# Shaping a minibinder for ribosomal protein uS15

The binder covers a mostly helical surface of small ribosomal subunit protein uS15 from *Tropheryma whipplei*, where arginines and histidines lie among nonpolar side chains. It is a 68-residue minibinder with two helices and a tail.

Target: MARKLDMDKGAIISEYGLSKGDTGSPEVQIALLTARIARLTQHLKEHSFDHHSRRGLMLMVGRRRRLLSYLHGVDVSRYRAILSNLGLRR

Starting binder: MSIYDILEIIAEILFGILKRLSREIRRLAREGKDEERRRRLEEIRGKVSTLWDIVKMILIENPGDDDD

Computed backbone of the complex, before any changes:
Amino acid sequence: MARKLDMDKGAIISEYGLSKGDTGSPEVQIALLTARIARLTQHLKEHSFDHHSRRGLMLMVGRRRRLLSYLHGVDVSRYRAILSNLGLRR
Amino acid sequence: MSIYDILEIIAEILFGILKRLSREIRRLAREGKDEERRRRLEEIRGKVSTLWDIVKMILIENPGDDDD
């Protein structure tokens, strides 16, 4: 089936955090947003005119984009690493 | 201003149009009149939704401002 959208929050924090218990780093936030974006994208395929969910999706996509832009500006190695780890193009 | 900033604005505009179309379609359905107009609005909404989907997928697949 499609790549799993139900990745556990604890697993994401553990895998993408900079340290044990890291819940606030850009990498963790980007990974969490990526999982949520995928879930909501699938939801909208089934509920095409759920406008609350459309708004939520666009807000999350924008937030992730700005976090990536922030990370790119402060540490290009971390930026490239998170893109690679999540399979994101850029 | 990047192309992705522009696409975000376009998505907001398309979203507003979708909301208005959905509201009018619901109104016509409740009244049970003007079936041809409701059908035309549903067709337009489908096209606008397709455009929104395209813009959304571009934004999802290109999450960063890329300096390539």
């Amino acid at each position: 089936m499609a790549r799993k959208l139900d990745m556990d929050k604890g697993a994401i924090i553990s895998e993408y955090g900079l340290s044990k218990g890291d819940t606030g780093s850009p990498e963790v936030q980007i990974a969490l947003l990526t999982a949520r974006i995928a879930r909501l994208t699938q939801h909208l395929k089934e509920h095409s005119f759920d406008h609350h969910s459309r708004r939520g999706l666009m807000l999350m996509v924008g937030r992730r984009r700005r976090l990536l832009s922030y990370l790119h500006g402060v540490d290009v190695s971390r930026y490239r690493a998170i893109l690679s780890n999540l399979g994101l193009r850029r | 201003m990047s192309i992705y900033d522009i696409l975000e604005i376009i998505a907001e505009i398309l979203f507003g149009i979708l909301k208005r179309l959905s509201r009018e379609i619901r109104r016509l359905a409740r009244e049970g009149k003007d079936e041809e107009r409701r059908r035309r609005l549903e067709e337009i909404r489908g096209k606008v939704s397709t455009l929104w989907d395209i813009v959304k997928m571009i934004l999802i697949e290109n999450p960063g401002d890329d300096d390539d």

All structures and binding effects here are computed, and none has been tested experimentally. Each candidate mutates the binder, beginning from the best design so far, and its mutations carry forward only where stated.

## 1. Pro63Gly

Pro63, in the tail, rests against target Leu68 and Leu88. Is Pro63Gly a help, a hindrance or neither for predicted binding?

Prediction: Neither, really. Glycine gives up that packing but forms a backbone hydrogen bond with target Arg89, as does binder Glu61. The gains may offset the loss.

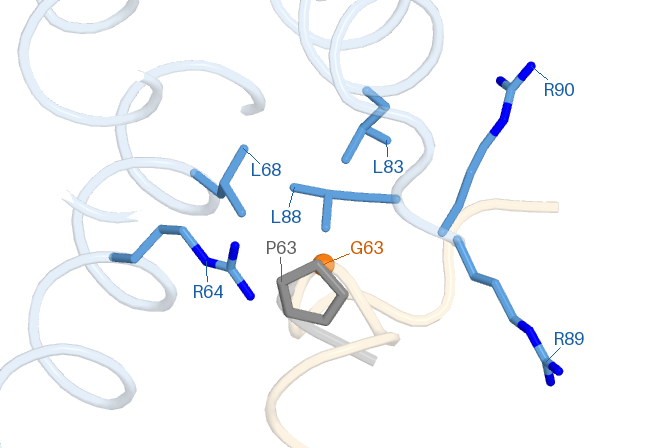
Pro63Gly, with the old residue gray, the new one orange and target residues, including Leu68, Leu88 and Arg89, blue. Here and below, any dashes link polar atoms that lie close in one sampled model; the description keeps to bonds found in a majority of the models.

## 2. Tyr4Lys + Glu12Asp + Phe15Met + Lys19Asp

In helix 1, Tyr4 touches target Arg65, Phe15 meets target His51, Arg54 and Arg55, and Lys19 meets that same histidine. Glu12 has no steady partner. What happens to modelled affinity with these mutations?

Prediction: It falls sharply, and the binder cannot be placed reliably. No single mutation can be blamed.

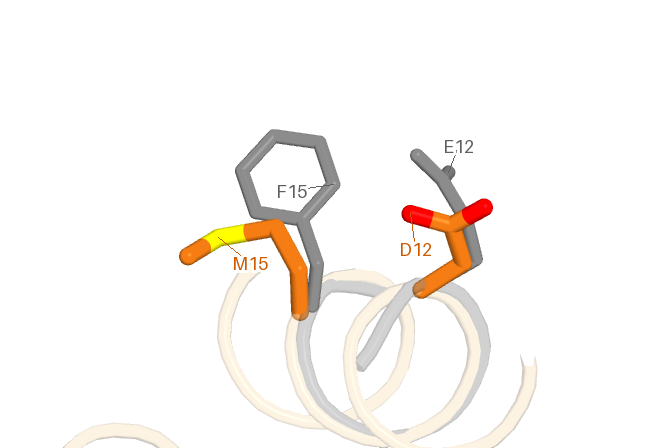
Phe15Met and Glu12Asp, with the old binder overlaid on the new pose.

## 3. Leu18Asn

Leu18, in helix 1, leans on target Arg54. Would the binder be expected to bind better or worse after Leu18Asn?

Prediction: Worse. Asparagine hydrogen-bonds to target His51, while binder Lys19 leaves that residue and binder Arg45 and Ser49 leave target Phe49. The new bond may draw this end of the interface out of alignment.

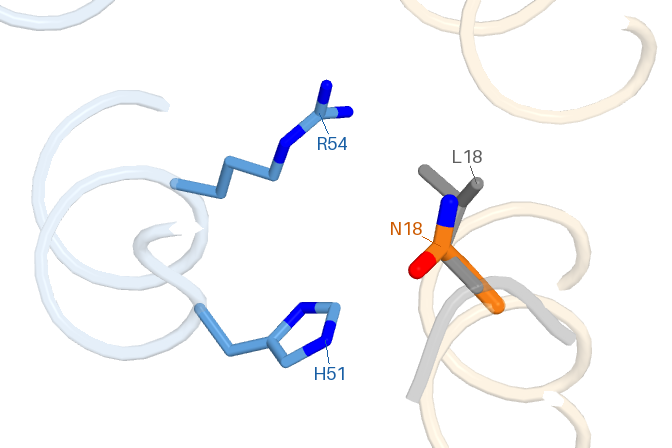
Leu18Asn beside target His51 and Arg54.

## 4. Phe15Tyr + Asp65Ser + Asp66Tyr + Asp68Tyr

Phe15 lies against target His51, Arg54 and Arg55. In the tail, Asp65 grazes target Ser69, His72 and Tyr79, while Asp66 and Asp68 pair with target Arg90. Should this set help or hinder modelled binding?

Prediction: Neither. Tyr15 also reaches target Met58, Ser65 hydrogen-bonds to target Ser69 and Tyr79, and both tail tyrosines contact target His72. These gains may balance the lost salt bridges.

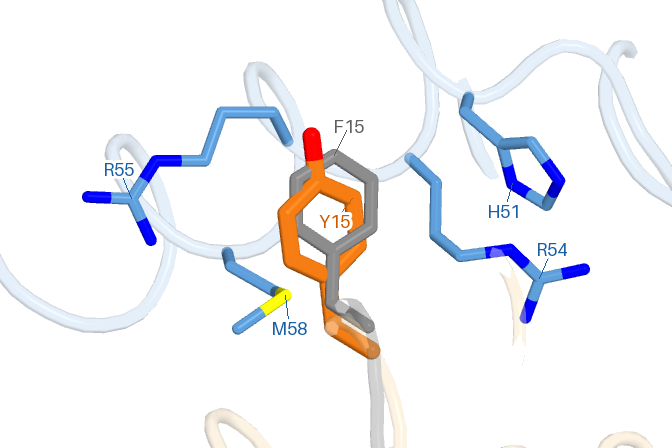
Phe15Tyr among target His51, Arg54, Arg55 and Met58.

## 5. Ile60Thr

Ile60, in helix 2, sits on target Ile37 and Val61 and makes a backbone hydrogen bond to target Arg64. How does computed affinity respond to Ile60Thr?

Prediction: It falls. The hydrogen bond survives but the packing disappears, probably because threonine is too small and polar for this hydrophobic patch.

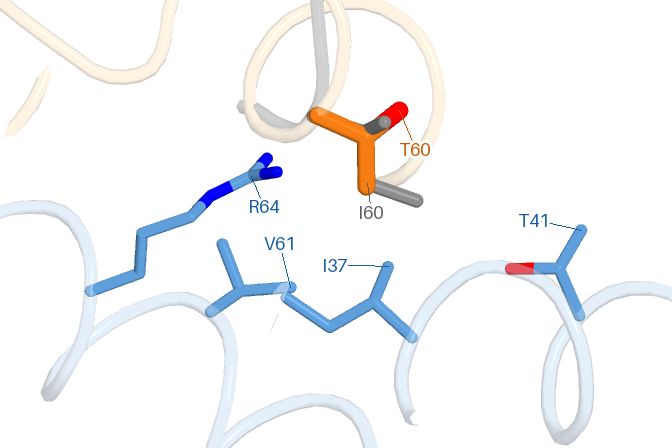
Ile60Thr with target Ile37, Thr41, Val61 and Arg64.

## 6. Glu61Asp

Glu61, at the end of helix 2, only brushes target Arg89. Is predicted binding better or worse after Glu61Asp?

Prediction: It should be similar. Aspartate keeps the charge and merely skims target Leu88 and Arg90, suggesting that side-chain length matters little here.

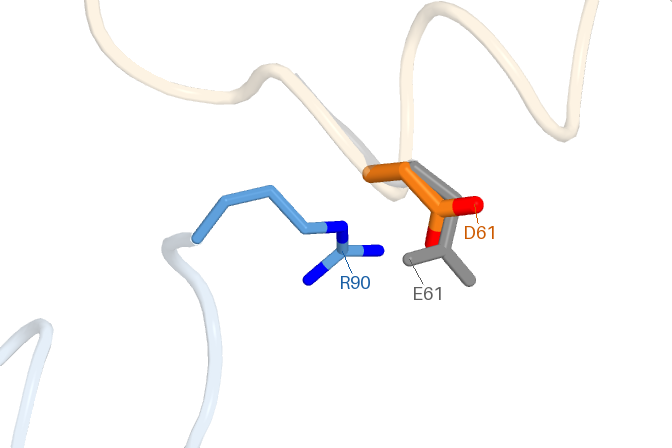
Glu61Asp near target Arg90.

## 7. Phe15Tyr + Lys19Thr + Arg45Leu + Ile60Trp

Phe15 and Lys19 share target His51. In helix 2, Arg45 touches target Phe49, and Ile60 covers target Ile37 and Val61. What is the verdict on these mutations?

Prediction: A large hindrance to modelled binding, with no dependable pose. Tryptophan may be too bulky for the isoleucine's site, but its effect is not isolated.

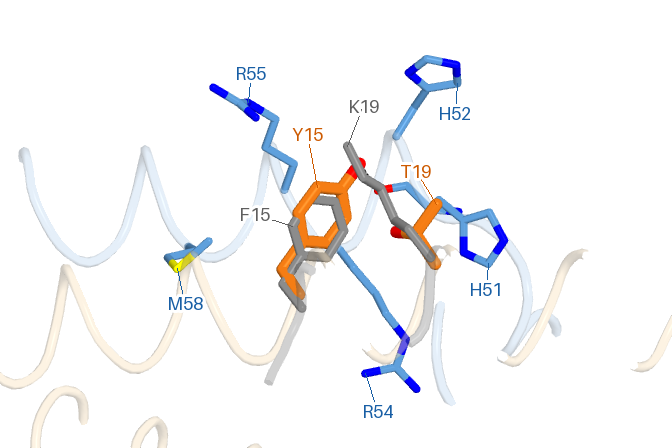
Phe15Tyr and Lys19Thr with target His51, His52, Arg54, Arg55 and Met58.

## 8. Lys19Leu + Arg45Glu + Ser49Asp + Met57Lys

Lys19 touches target His51, Arg45 and Ser49 touch target Phe49, and Ser49 hydrogen-bonds to target Arg54. Met57, in helix 2, makes no lasting contact. What happens to predicted affinity when all are changed?

Prediction: It drops steeply. The binder's placement is too uncertain for contacts to explain why.

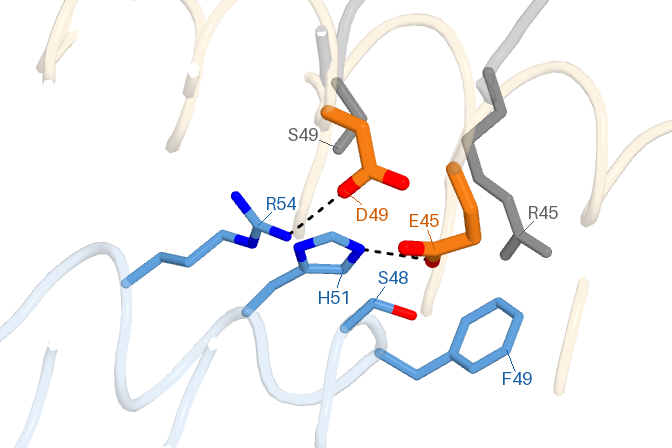
Arg45Glu and Ser49Asp with target Ser48, Phe49, His51 and Arg54.

## 9. Asp67Thr

Asp67, near the tail's tip, hardly reaches target His72. Should modelled binding be better or worse with Asp67Thr?

Prediction: Slightly better, and this becomes the best design so far. Threonine has no steady partner, so the contacts leave the gain unexplained.

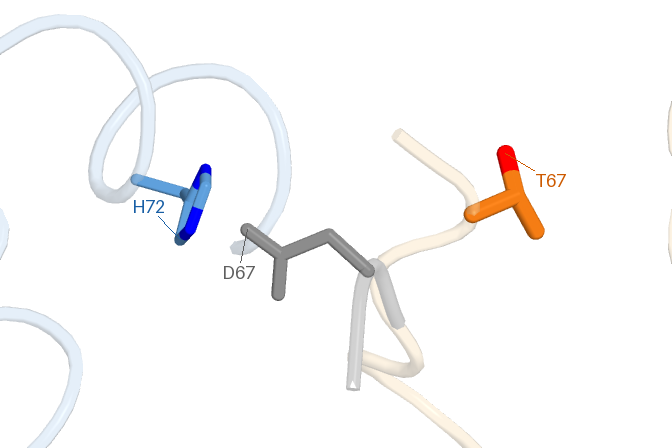
Asp67Thr near target His72.

## 10. Glu12Leu

In the best design so far, Glu12 forms a salt bridge with target Arg55 and lies against target Met58. Does Glu12Leu help or hinder predicted binding?

Prediction: Neither, really. Leucine keeps the methionine contact without the salt bridge, so the charge appears dispensable.

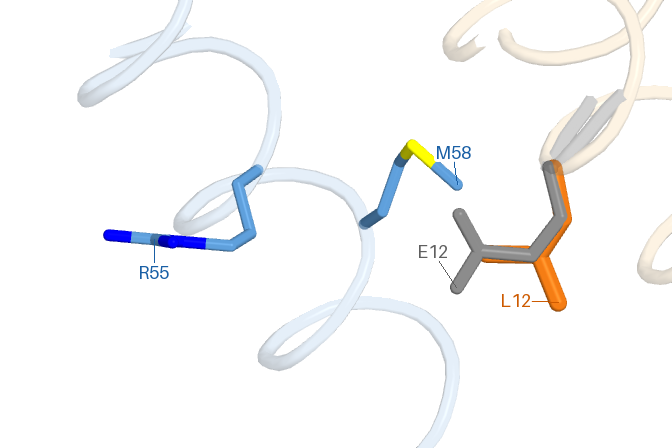
Glu12Leu beside target Arg55 and Met58.

## 11. Gly64Thr

Gly64, in the tail, makes a backbone hydrogen bond to target Tyr79. What does Gly64Thr do to computed affinity?

Prediction: Affinity rises, and the mutation is kept. Threonine nestles against target Leu68 and Tyr79. Target Arg65 loses binder Asp5 but gains backbone hydrogen bonds with binder Leu59, Asn62 and Thr64 and a salt bridge with binder Asp65. The added side chain probably fills space and steadies the tail.

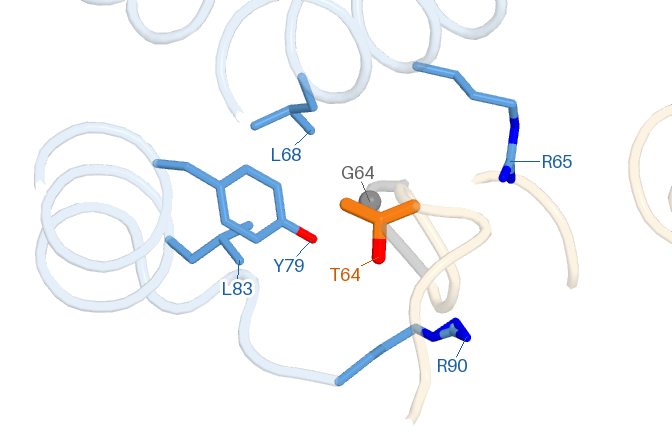
Gly64Thr among target Arg65, Leu68, Tyr79, Leu83 and Arg90.

## 12. Phe15Leu + Lys56Met + Asn62Tyr + Asp66Glu

Phe15 now touches target His51, Arg54, Arg55 and Met58, and Lys56, in helix 2, meets target Leu57. In the tail, Asn62 has a backbone hydrogen bond to target Arg65, and Asp66 rests on target His72. Is the mutant expected to bind better or worse?

Prediction: Better, and the whole set carries forward. Leu15 keeps the same partners, while Met56 spans target Leu57, Met58 and Val61. Tyr62 adds packing against target Arg89, and Glu66 adds hydrogen bonds to target Ser69 and Tyr79. Broader nonpolar contact and a better anchored tail are both plausible causes, though their shares are unknown.

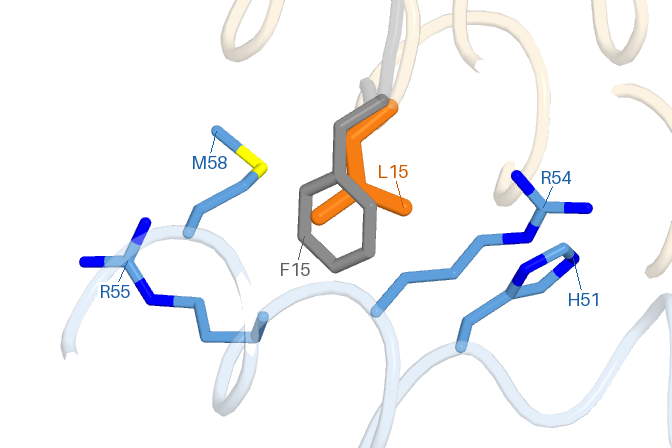
Phe15Leu among target His51, Arg54, Arg55 and Met58.

## 13. Ala11Met

Ala11, in helix 1, now sits against target Met58. Is Ala11Met a help, a hindrance or neither?

Prediction: A hindrance to modelled binding. Despite its length, methionine scarcely contacts target Met58, and binder Ile60 loses target Val61. A small residue probably lets the helices approach the target more closely.

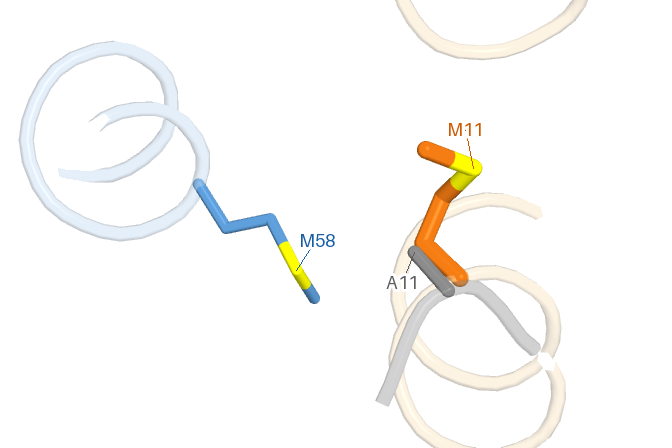
Ala11Met beside target Met58.

## 14. Leu18Thr

Leu18 now contacts target His51 and Arg54, with a backbone hydrogen bond to the histidine. What happens to predicted affinity with Leu18Thr?

Prediction: It holds steady. Threonine only grazes both, but binder Ser22 and Ser49 gain packing against target His51 and Phe49, respectively. Leucine thus seems replaceable, and asparagine's earlier penalty may reflect disturbed neighbours.

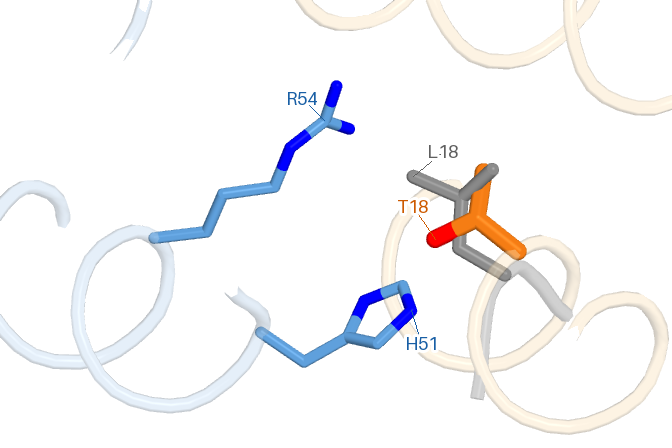
Leu18Thr beside target His51 and Arg54.

## 15. Tyr4Lys + Glu12Gln + Ser22Asp + Asp53Thr

Tyr4 leans on target Arg65, and Ser22, also in helix 1, hydrogen-bonds to target His51. Glu12 pairs with target Arg55, and Asp53, in helix 2, with target Arg54. Would these mutations make computed binding better or worse?

Prediction: Neither, it should be similar. Lys4, Gln12 and Asp22 touch target Arg65, Met58 and His51, respectively, and Thr53 just brushes its arginine. Both salt bridges go, perhaps partly offset by one regained between binder Asp5 and target Arg65.

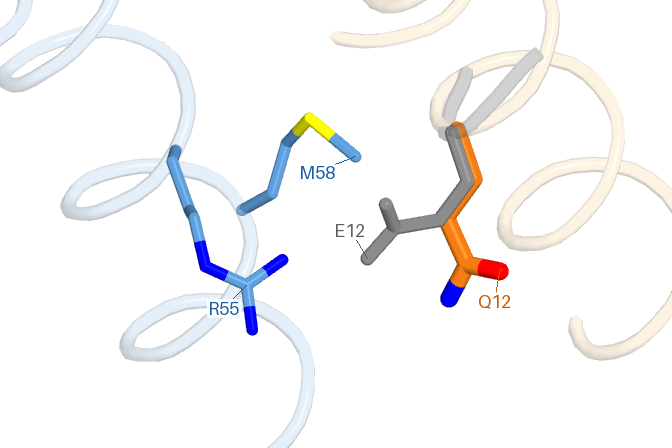
Glu12Gln beside target Arg55 and Met58.

## 16. Asp68Lys

Asp68, at the tail's tip, makes a backbone hydrogen bond to target His72. What is the verdict on Asp68Lys?

Prediction: It is expected to hinder binding. Lysine finds no stable partner, and binder Leu59 and Tyr62 lose their hydrogen bonds to target Arg65. Since tyrosine is tolerated here within candidate 4, repulsion from the arginine-rich surface is likelier than a need for aspartate.

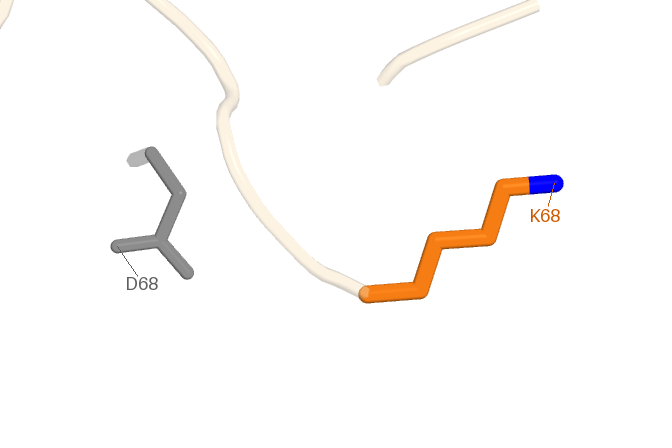
Asp68Lys, with the old binder overlaid on the new pose.

## 17. Tyr62Gly

Tyr62 lies against target Arg89 and has a backbone hydrogen bond to target Arg65. How does modelled affinity respond to Tyr62Gly?

Prediction: It falls. Glycine retains the hydrogen bond but loses the packing, and its flexibility may loosen the start of the tail.

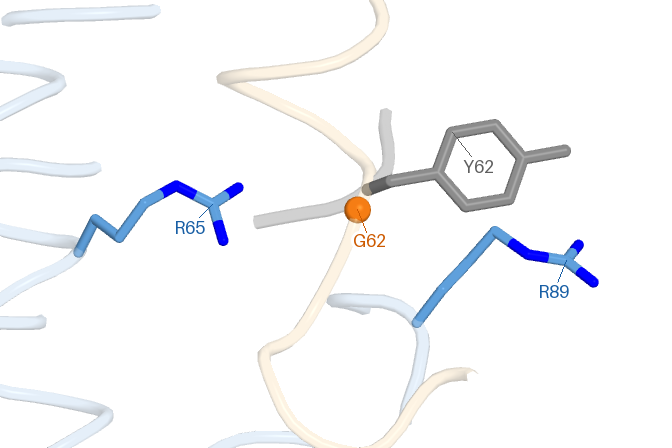
Tyr62Gly with target Arg65 and Arg89.

## What this target wants from a binder

The best design overall is candidate 12, which carries Phe15Leu + Lys56Met + Asn62Tyr + Gly64Thr + Asp66Glu + Asp67Thr and is predicted to bind far better than the starting binder.

Final binder: MSIYDILEIIAEILLGILKRLSREIRRLAREGKDEERRRRLEEIRGKVSTLWDIVMMILIEYPTDETD

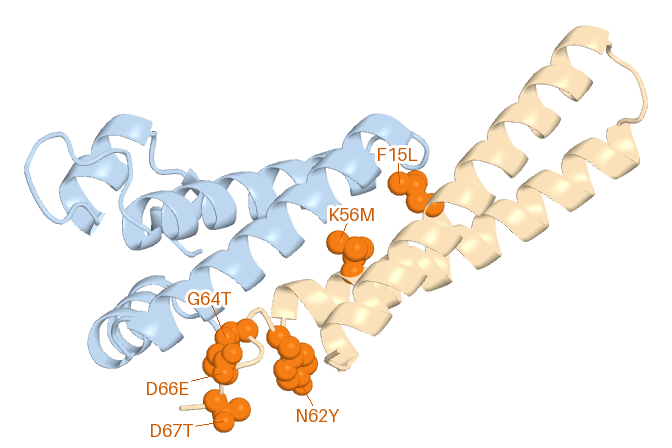
The final complex, with the target pale blue, the binder pale orange and side chains that differ from the start as orange spheres.

The predictions favor a nonpolar core over target Ile37, Leu57, Met58 and Val61. In the confidently modelled final interface, binder Ala11, Leu15, Trp52, Met56 and Ile60 supply it. The clearest preferences are for a small side chain at position 11 and a medium-sized hydrophobic one at 60. Leu15 and Met56 are supported only as part of a group, and Trp52 by its contacts alone.

In the tail, the predictions favor side chains that pack: threonine at 64 against target Leu68 and Tyr79, and tyrosine at 62 against target Arg89. Binder Glu8 and Asp65 complement target Arg65, and binder Glu66 hydrogen-bonds to target Ser69, whereas the salt bridges from binder positions 12 and 53 appear optional.

The models argue against methionine at binder position 11, asparagine at 18, threonine at 60, glycine at 62 or 64, and lysine at 68. They also suggest caution with grouped changes facing target Phe49 and His51. Every candidate without a reliable pose replaces binder Lys19, although that residue is never tested alone.